# Antibody Fv designs against bacterial ribosome-binding factor A

The target was bacterial ribosome-binding factor A: MPSKLRLTKIGDRFRQELSEMLVKQEIHDPRLFGVTITEVKVDRELAFASIYVSALEGNTRSKEILKGFESASSFIRKILSERIELRSFPRLRFFWDPTPERVDRIEKLFSQIQQQESDEKPTAESNKENKIDE

The starting Fv, numbered sequentially along its heavy (H:) and light (L:) chains (target residues carry no prefix): VH: EVKLEESGAELVRPGASVTLSCAASGYDFTDSILHWVKQPPVGGLEWIGTLFVDSGLQAYNQNFKGRATLTADKSSSTAYMELRSLTSEDSAVYYCTRDVINSTAGGMHTYLGYWGQGTSVTVSS VL: DIQMTQSPSSLSASLGGKVTITCQSSQDINKYLGWYQHKPGKGPRLLIHYASKLEPDIPSRFSGSGSGRDYSFSISNLEPEDTATYYCLQLKSEPYTFGAGTKLELK

Backbone model:
């Protein structure tokens, strides 16, 4: 049985290899363009690899992205098994990860609060709103 | 049998807009990816854009961005392209085509496997 | 953007003969290329996808090959119905781009 540290390293290797496949378009499915692999968790018995995914467009794409990965699952497993040597190669499961979308939204709100505080301190000589538009 | 049936010929004036339709049958329209392609009277084919019917995600050739809008009505299984601010250079035959995703042990790739018959658009003053 | 350089622009060939059309991409397109037949008044017809995979109803006298940036398409045992314009299309990345086309005429 692999140790917890070894399982983490296996998961990181899956994430690295799968991310490279997406960047190089070795999985040529338009539903999977612009997708990020956020985490891979491999169980202790090497029966399953749980692959967590996200996209910049957020949850509106989640259904179509997961369908794309399910369609590509056998191909992905074949390629990963050629690149990652394991005594038993796990079956792949794909899940949507909303975490990057939530973090981005929080950072956007924080940036808006910072902007608002800055705009509320005009100098006595400044009376213009700061805008760029055409 | 997969079919893409496009709307009939259009005669329009410069500066106007036109909306072309592509009625799909014989497959699950809601999971489809559709492209639109322009064939001018002289010259080759030009890709206009892609619509992901499920998510509503759109991608456009820069030559058409801001002038073309791709939409779909899932309930009628019909895709639409609106083309605005028409000029004589927009006179062409316009095709809708379905992207097919092939997943086999030999590879994973896409292709434009099904095409409509085309819609002729004539822009004249 | 990926340019597709298709040659020749036109061909004249005899019945029963063989012709070869080429497409060169400006970048590696990893076989994400299709070959299409286009006849006036009809929509394009896919003949070959993924550079070499023949569509089910297309006769085996049509063939394609290539990888990387260099692709070719051949028709053997030419028949009168093969008179058409032929295009390659890359689907590697947006904007998707066609070759300029090759008009084939049978004499």

All structures and binding effects described here were computed, not measured.

## 1. H:Asp54Phe, H:Ser55Arg, L:Asn30Asp and L:Tyr32Arg

In the starting design, the initial reference, H:Ser55 of CDR-H2 lay against Arg61 and hydrogen-bonded to Glu64, while H:Asp54 grazed Lys63, Glu64 and Lys67. In CDR-L1, L:Tyr32 bonded to the Gln25 backbone and rested on His28; L:Asn30 had no stable partner.

Predicted affinity fell sharply, and no reliable pose emerged. Two hydrogen-bonding residues had changed together, so neither could be singled out.

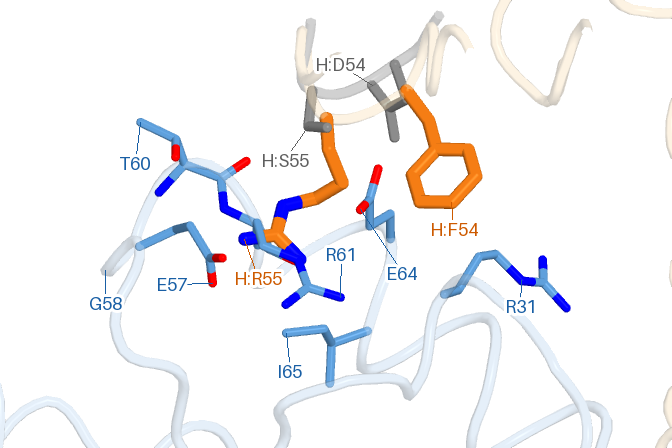
H:Ser55Arg and H:Asp54Phe are overlaid on the reference pose near Arg61 and Glu64, with old side chains gray, new ones orange and target residues blue. Only one of the repeated predictions is pictured each time, with dashes for its possible hydrogen bonds; the text follows the consensus of the predictions, so the two can differ.

## 2. H:Ser55Lys, H:Thr110Asp, L:Tyr32Thr and L:Lys92Ser

Besides H:Ser55 and L:Tyr32, this design replaced H:Thr110 of CDR-H3, which contacted His28 and Pro30, and L:Lys92 of CDR-L3, which leaned on Gln25.

The modelled interaction became much weaker, with no dependable placement. Three replacements affected contacts with the Gln25–Pro30 stretch, possibly loosening the hold on it.

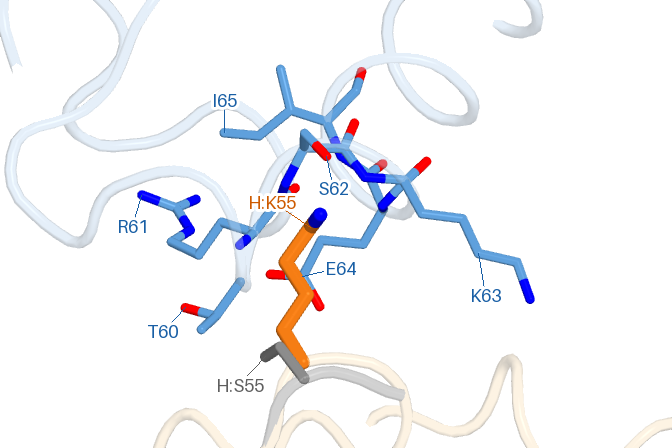
H:Ser55Lys is overlaid on the reference pose near Arg61 and Glu64.

## 3. H:Asp31Gly, H:Gly107Lys, L:Tyr32Arg and L:Tyr96Phe

H:Asp31 of CDR-H1 formed a salt bridge with Lys67, and L:Tyr32 held Gln25 and His28. H:Gly107 only brushed Phe75, as L:Tyr96 did Phe33.

A large drop in predicted affinity followed, and the pose was uncertain. Losing the salt bridge or the tyrosine were both plausible causes.

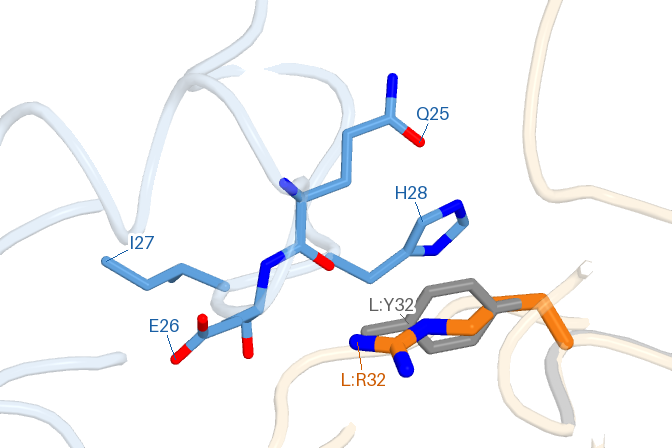
L:Tyr32Arg is overlaid on the reference pose beside Gln25 and His28.

## 4. H:Ser55Ala

This replacement removed only the hydroxyl of the serine that contacted Arg61 and bonded to Glu64.

Predicted affinity fell steeply, leaving no trustworthy pose. Alanine adds no bulk, so the lost hydrogen bond was the likeliest explanation. Arginine and lysine had also lacked this short-range donor, though they came with other changes.

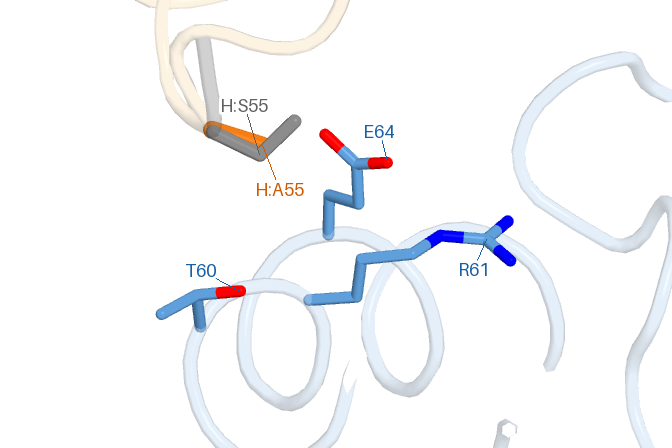
H:Ser55Ala is overlaid on the reference pose near Thr60, Arg61 and Glu64.

## 5. H:Thr110Lys

A long, positive side chain replaced the compact threonine against His28 and Pro30.

The modelled interaction weakened greatly, and the Fv could not be placed reliably. Together with the aspartate in design 2, this suggested a snug site poorly suited to charge, although only lysine was tested alone.

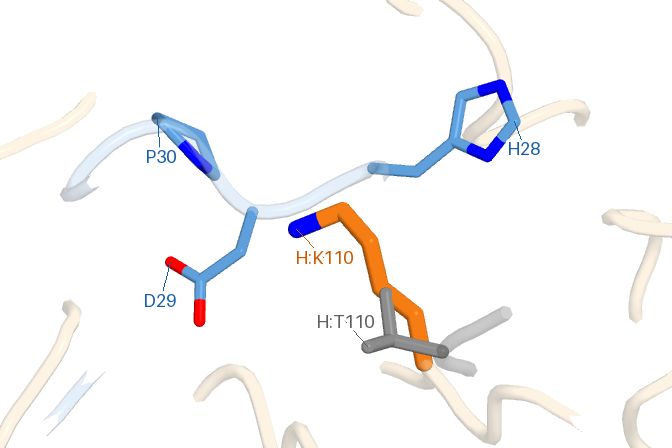
H:Thr110Lys is shown with His28, Asp29 and Pro30.

## 6. H:His109Leu

H:His109, in CDR-H3, made only glancing contact with His28.

Predicted affinity dropped heavily, without a credible pose. So light a contact did not explain the loss; the histidine may have shaped the loop that positions H:Met108 and H:Thr110.

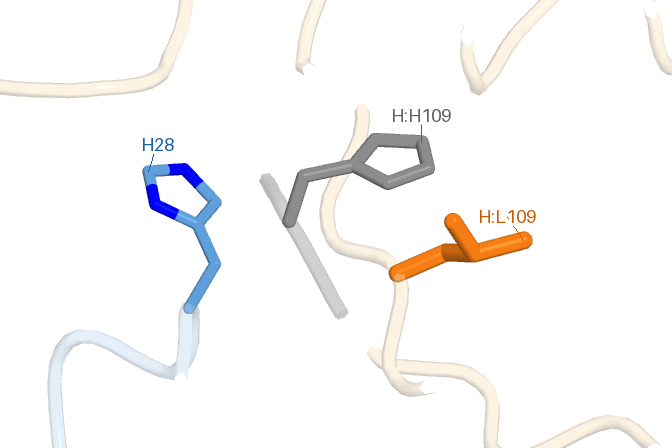
H:His109Leu is shown beside target His28.

## 7. L:Tyr32Leu

The tyrosine that bonded to the Gln25 backbone and lay on His28 was now replaced alone.

The modelled interaction got weaker, and the pose was again unresolved. Like arginine and threonine before it, leucine could not reproduce a flat ring tipped with a hydroxyl, which probably served both contacts at once.

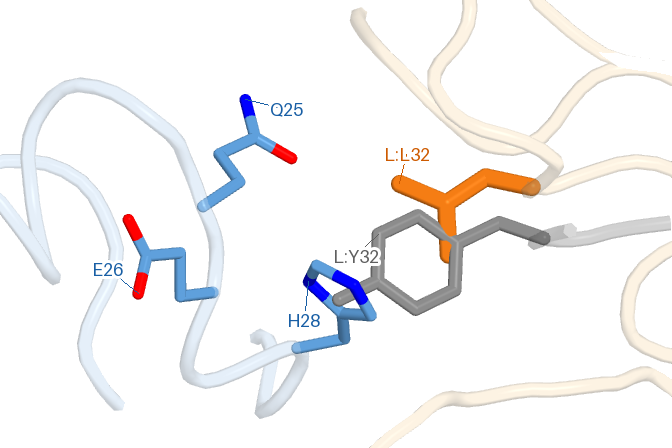
L:Tyr32Leu is shown with Gln25, Glu26 and His28.

## 8. H:Asp99Leu

H:Asp99, at the base of CDR-H3, sat at the edge of contact with Pro30.

Predicted affinity rose substantially, and this design became the reference. H:Leu99 packed against Pro30, whose nonpolar ring likely suited a hydrocarbon neighbour better than a carboxylate that is costly to strip of water.

Nearby, H:Phe52 traded Pro30 for Arg31, H:Asp54 gained a salt bridge to Lys63, and H:Ser55 gained a backbone hydrogen bond with Glu64. H:Ile33 stopped packing on Pro30, and H:Asp31 on Lys67.

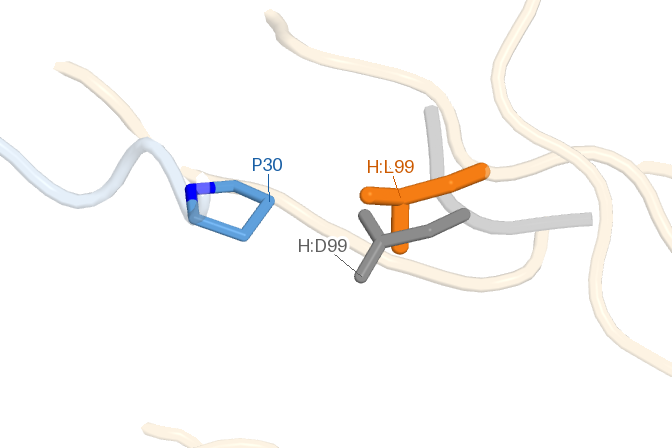
H:Asp99Leu is shown next to Pro30.

## 9. H:Met108Val

In the new reference, H:Met108 of CDR-H3 lay against Ile27 and the helical residues Ala72 and Phe75.

The modelled interaction grew stronger, so valine was carried forward. It kept those partners, added His28 and Asp29, and made a backbone-to-backbone hydrogen bond with His28. A shorter, branched side chain may have let the main chains approach while still filling the hydrophobic patch.

H:Phe52 regained Pro30, while H:Asp54 lost its salt bridges to Lys63 and Lys67, suggesting that these were dispensable.

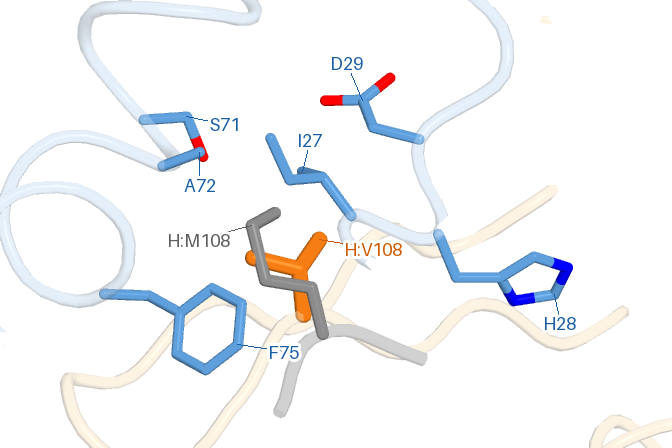
H:Met108Val is shown among Ile27, His28, Asp29, Ala72 and Phe75.

## 10. H:Thr104Ser

This replacement trimmed a methyl group from a CDR-H3 residue that skimmed Phe75.

Predicted affinity was essentially unchanged, and the reference stood. Serine touched Phe75 just as lightly, so the methyl apparently contributed little.

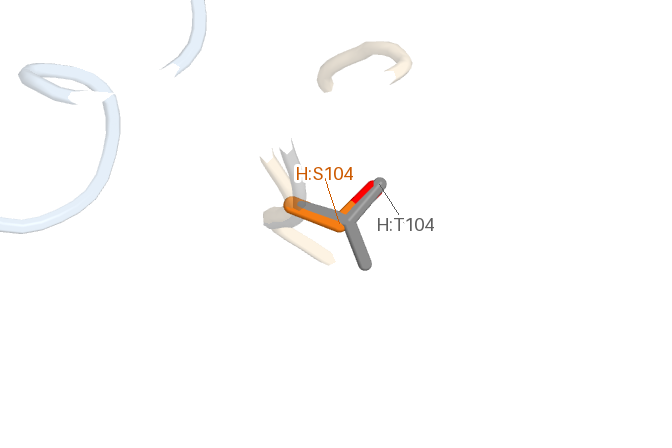
H:Thr104Ser is shown with no target residue close enough to draw.

## 11. H:Asn102Tyr, H:Thr104Ser, H:Tyr111Gly and L:Ser93Asn

Of these CDR-H3 and CDR-L3 residues, only H:Thr104 had a persistent contact, its faint one with Phe75.

Predicted affinity rose, and all four replacements entered the reference. H:Tyr102 and H:Gly111 stayed clear of the target, H:Ser104 grazed Ser74 and Phe75, and L:Asn93 just reached Gln25. Elsewhere, H:Ile33 regained Pro30 and L:Tyr32 packed on Gln25, while some CDR-H3 packing was lost.

These contacts did not clearly explain the gain, which may have come from loop shape. H:Thr104Ser had been neutral alone, and the others were never isolated.

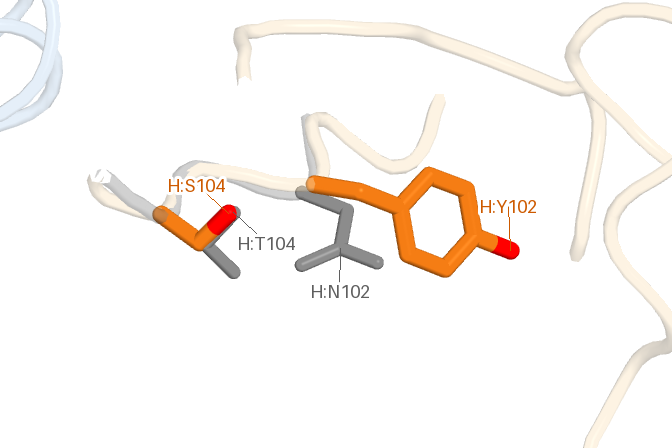
H:Thr104Ser and H:Asn102Tyr are shown with no target residue near enough to draw.

## 12. H:Phe52Leu, H:Ser104Asn, H:Ala105Leu and L:Tyr96Asp

H:Phe52 of CDR-H2 spanned Pro30 and Glu64. H:Ser104 and H:Ala105 lightly met the helix around Phe75, and L:Tyr96 brushed Phe33.

The modelled interaction weakened. The pose shifted, H:Leu52 kept only Glu64, and L:Asp96 lost Phe33. H:Asn104 still grazed Phe75, and H:Leu105 packed on Ser74 and Lys78. At Gln25, the L:Tyr32 packing and an L:Lys92 backbone hydrogen bond disappeared. The added helix contacts apparently could not offset these losses.

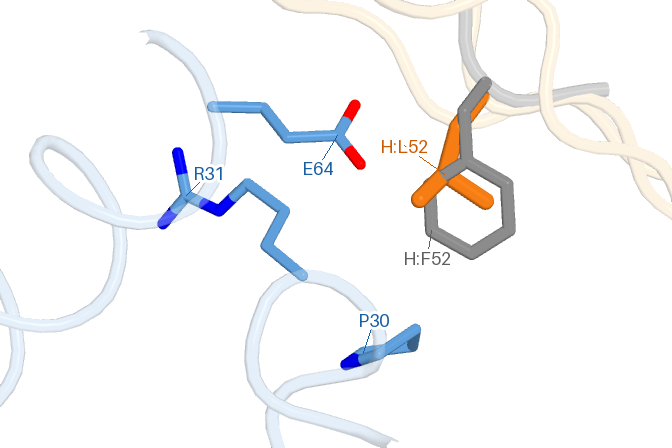
H:Phe52Leu is shown with Pro30, Arg31 and Glu64.

## 13. H:Gly107His

An imidazole ring was added at the CDR-H3 glycine bordering Phe75.

Predicted affinity fell markedly. Histidine touched Phe75 no more firmly, while H:Ser103 lost its hydrogen bond to Ser71 and L:Tyr32 its packing on Gln25. The loop may need glycine's backbone freedom or small size, which would also fit the lysine in design 3.

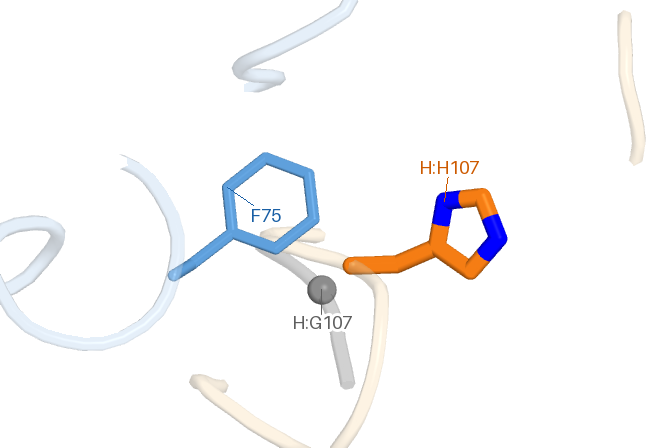
H:Gly107His is shown beside Phe75.

## 14. H:Phe52Leu, H:Leu57Thr, H:Ser104Asp and H:Ala105Ser

In CDR-H2, H:Phe52 covered Pro30 and Glu64, and H:Leu57 rested on Arg61. H:Ser104 and H:Ala105 skirted Ser74 and Phe75.

This combination lowered predicted affinity. H:Leu52 again missed Pro30, H:Thr57 only grazed Arg61 and Glu64, H:Asp104 stayed peripheral, and H:Ser105 packed on Ser74. The Gln25 contacts lost in design 12 vanished here too. The shared H:Phe52Leu was therefore a suspect, perhaps lacking the ring's reach, but it was never tested alone.

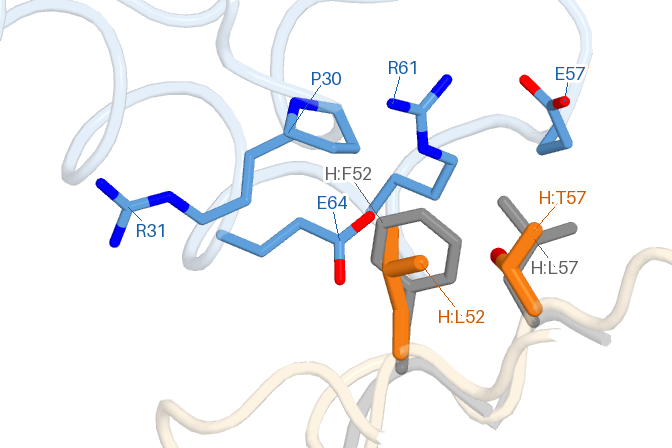
H:Phe52Leu and H:Leu57Thr are shown with Pro30, Arg61 and Glu64.

## 15. H:Val108Ala

This replacement shortened the valine that contacted Ile27, Ala72 and Phe75 and bonded through its backbone to His28.

The modelled interaction became weaker. Alanine kept Ile27 and the backbone bond but no longer reached Ala72 or Phe75. Valine thus seemed to offer enough bulk to fill the patch without methionine's length.

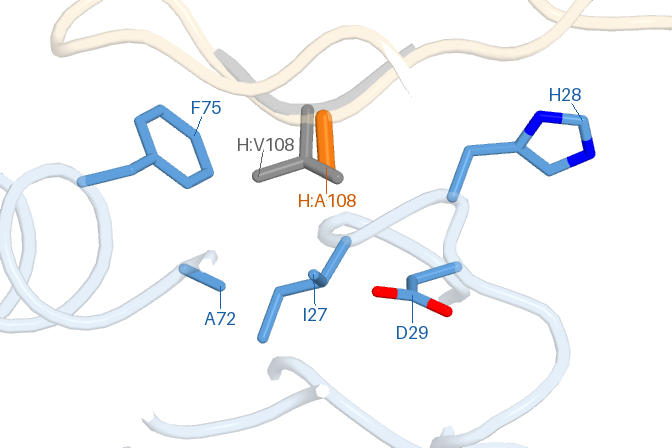
H:Val108Ala is shown with Ile27, His28, Ala72 and Phe75.

## 16. H:Asp31Gly, H:Phe52Tyr, H:Ser103Pro and L:Tyr32Phe

H:Asp31 paired with Lys67, H:Phe52 lay on Pro30 and Glu64, H:Ser103 bonded to Ser71, and L:Tyr32 held Gln25 and His28.

Predicted affinity plunged, and no convincing pose remained. The groups behind a salt bridge and hydrogen bonds were removed together, which probably mattered, though their shares could not be separated.

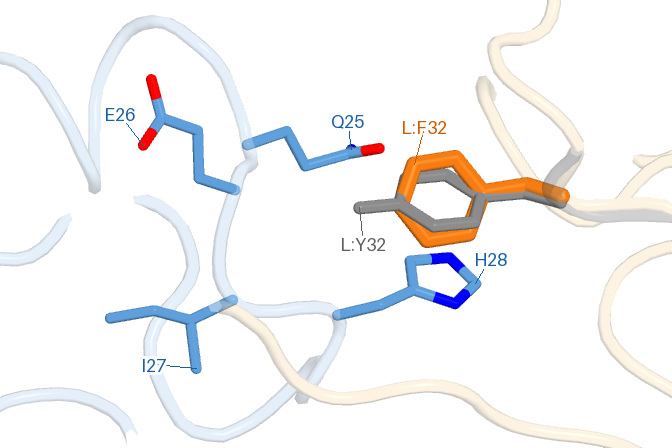
L:Tyr32Phe is overlaid on the reference pose near Gln25 and His28.

## 17. H:Ser55Arg, H:Ser103Phe, L:Tyr32Phe and L:Tyr96Arg

H:Ser55, H:Ser103 and L:Tyr32 hydrogen-bonded to Glu64, Ser71 and the Gln25 backbone, respectively. L:Tyr96 lightly touched Phe33.

The modelled interaction was far weaker and its geometry uncertain. Replacing H:Ser55 might have sufficed, given design 4, so this said little about phenylalanine at L:32.

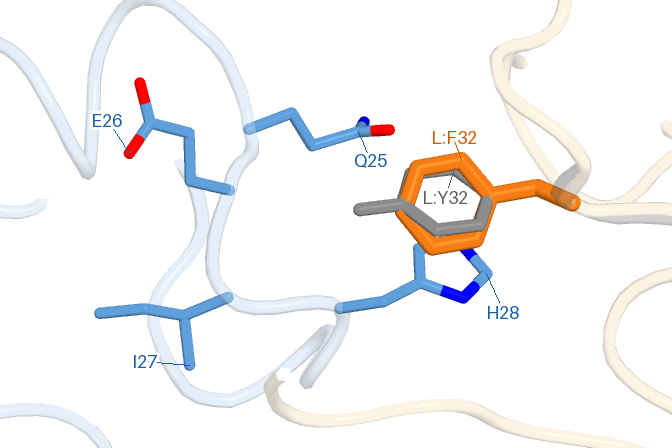
L:Tyr32Phe is overlaid on the reference pose alongside Gln25, Glu26, Ile27 and His28.

## What the predictions favor

Design 11 was the best overall, with a confidently modelled interface and much higher predicted affinity than the start. It carried H:Asp99Leu, H:Asn102Tyr, H:Thr104Ser, H:Met108Val, H:Tyr111Gly and L:Ser93Asn.

Its sequence: VH: EVKLEESGAELVRPGASVTLSCAASGYDFTDSILHWVKQPPVGGLEWIGTLFVDSGLQAYNQNFKGRATLTADKSSSTAYMELRSLTSEDSAVYYCTRLVIYSSAGGVHTGLGYWGQGTSVTVSS VL: DIQMTQSPSSLSASLGGKVTITCQSSQDINKYLGWYQHKPGKGPRLLIHYASKLEPDIPSRFSGSGSGRDYSFSISNLEPEDTATYYCLQLKNEPYTFGAGTKLELK

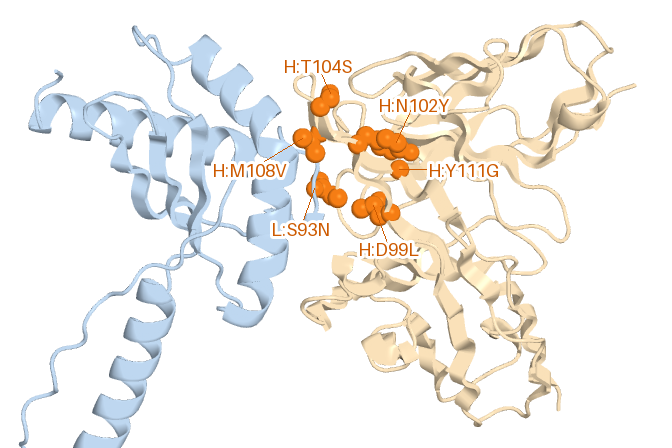
The whole final complex is shown with the target pale blue, the binder pale orange and side chains that differ from the start as orange spheres.

The predictions favored a close hold on Gln25–Pro30. That meant a nonpolar leucine at H:99 against Pro30, and a compact valine at H:108 that bridged Ile27, Ala72 and Phe75 while bonding to the His28 backbone. They also favored a small, uncharged threonine at H:110, tyrosine at L:32, and the hydroxyl of H:Ser55 for Glu64.

Evidence for keeping H:Asp31 at Lys67, H:Phe52 at Pro30, H:Leu57 at Arg61 and H:Ser103 at Ser71 was weaker, because they changed only in combinations.

The modelling argued against charge at H:99 or H:110, shrinking H:108 to alanine, and stripping hydroxyls that made hydrogen bonds. Sparse contact did not make a position free to change: H:Gly107 and H:His109 scarcely met the target, yet replacing either alone sharply lowered predicted affinity.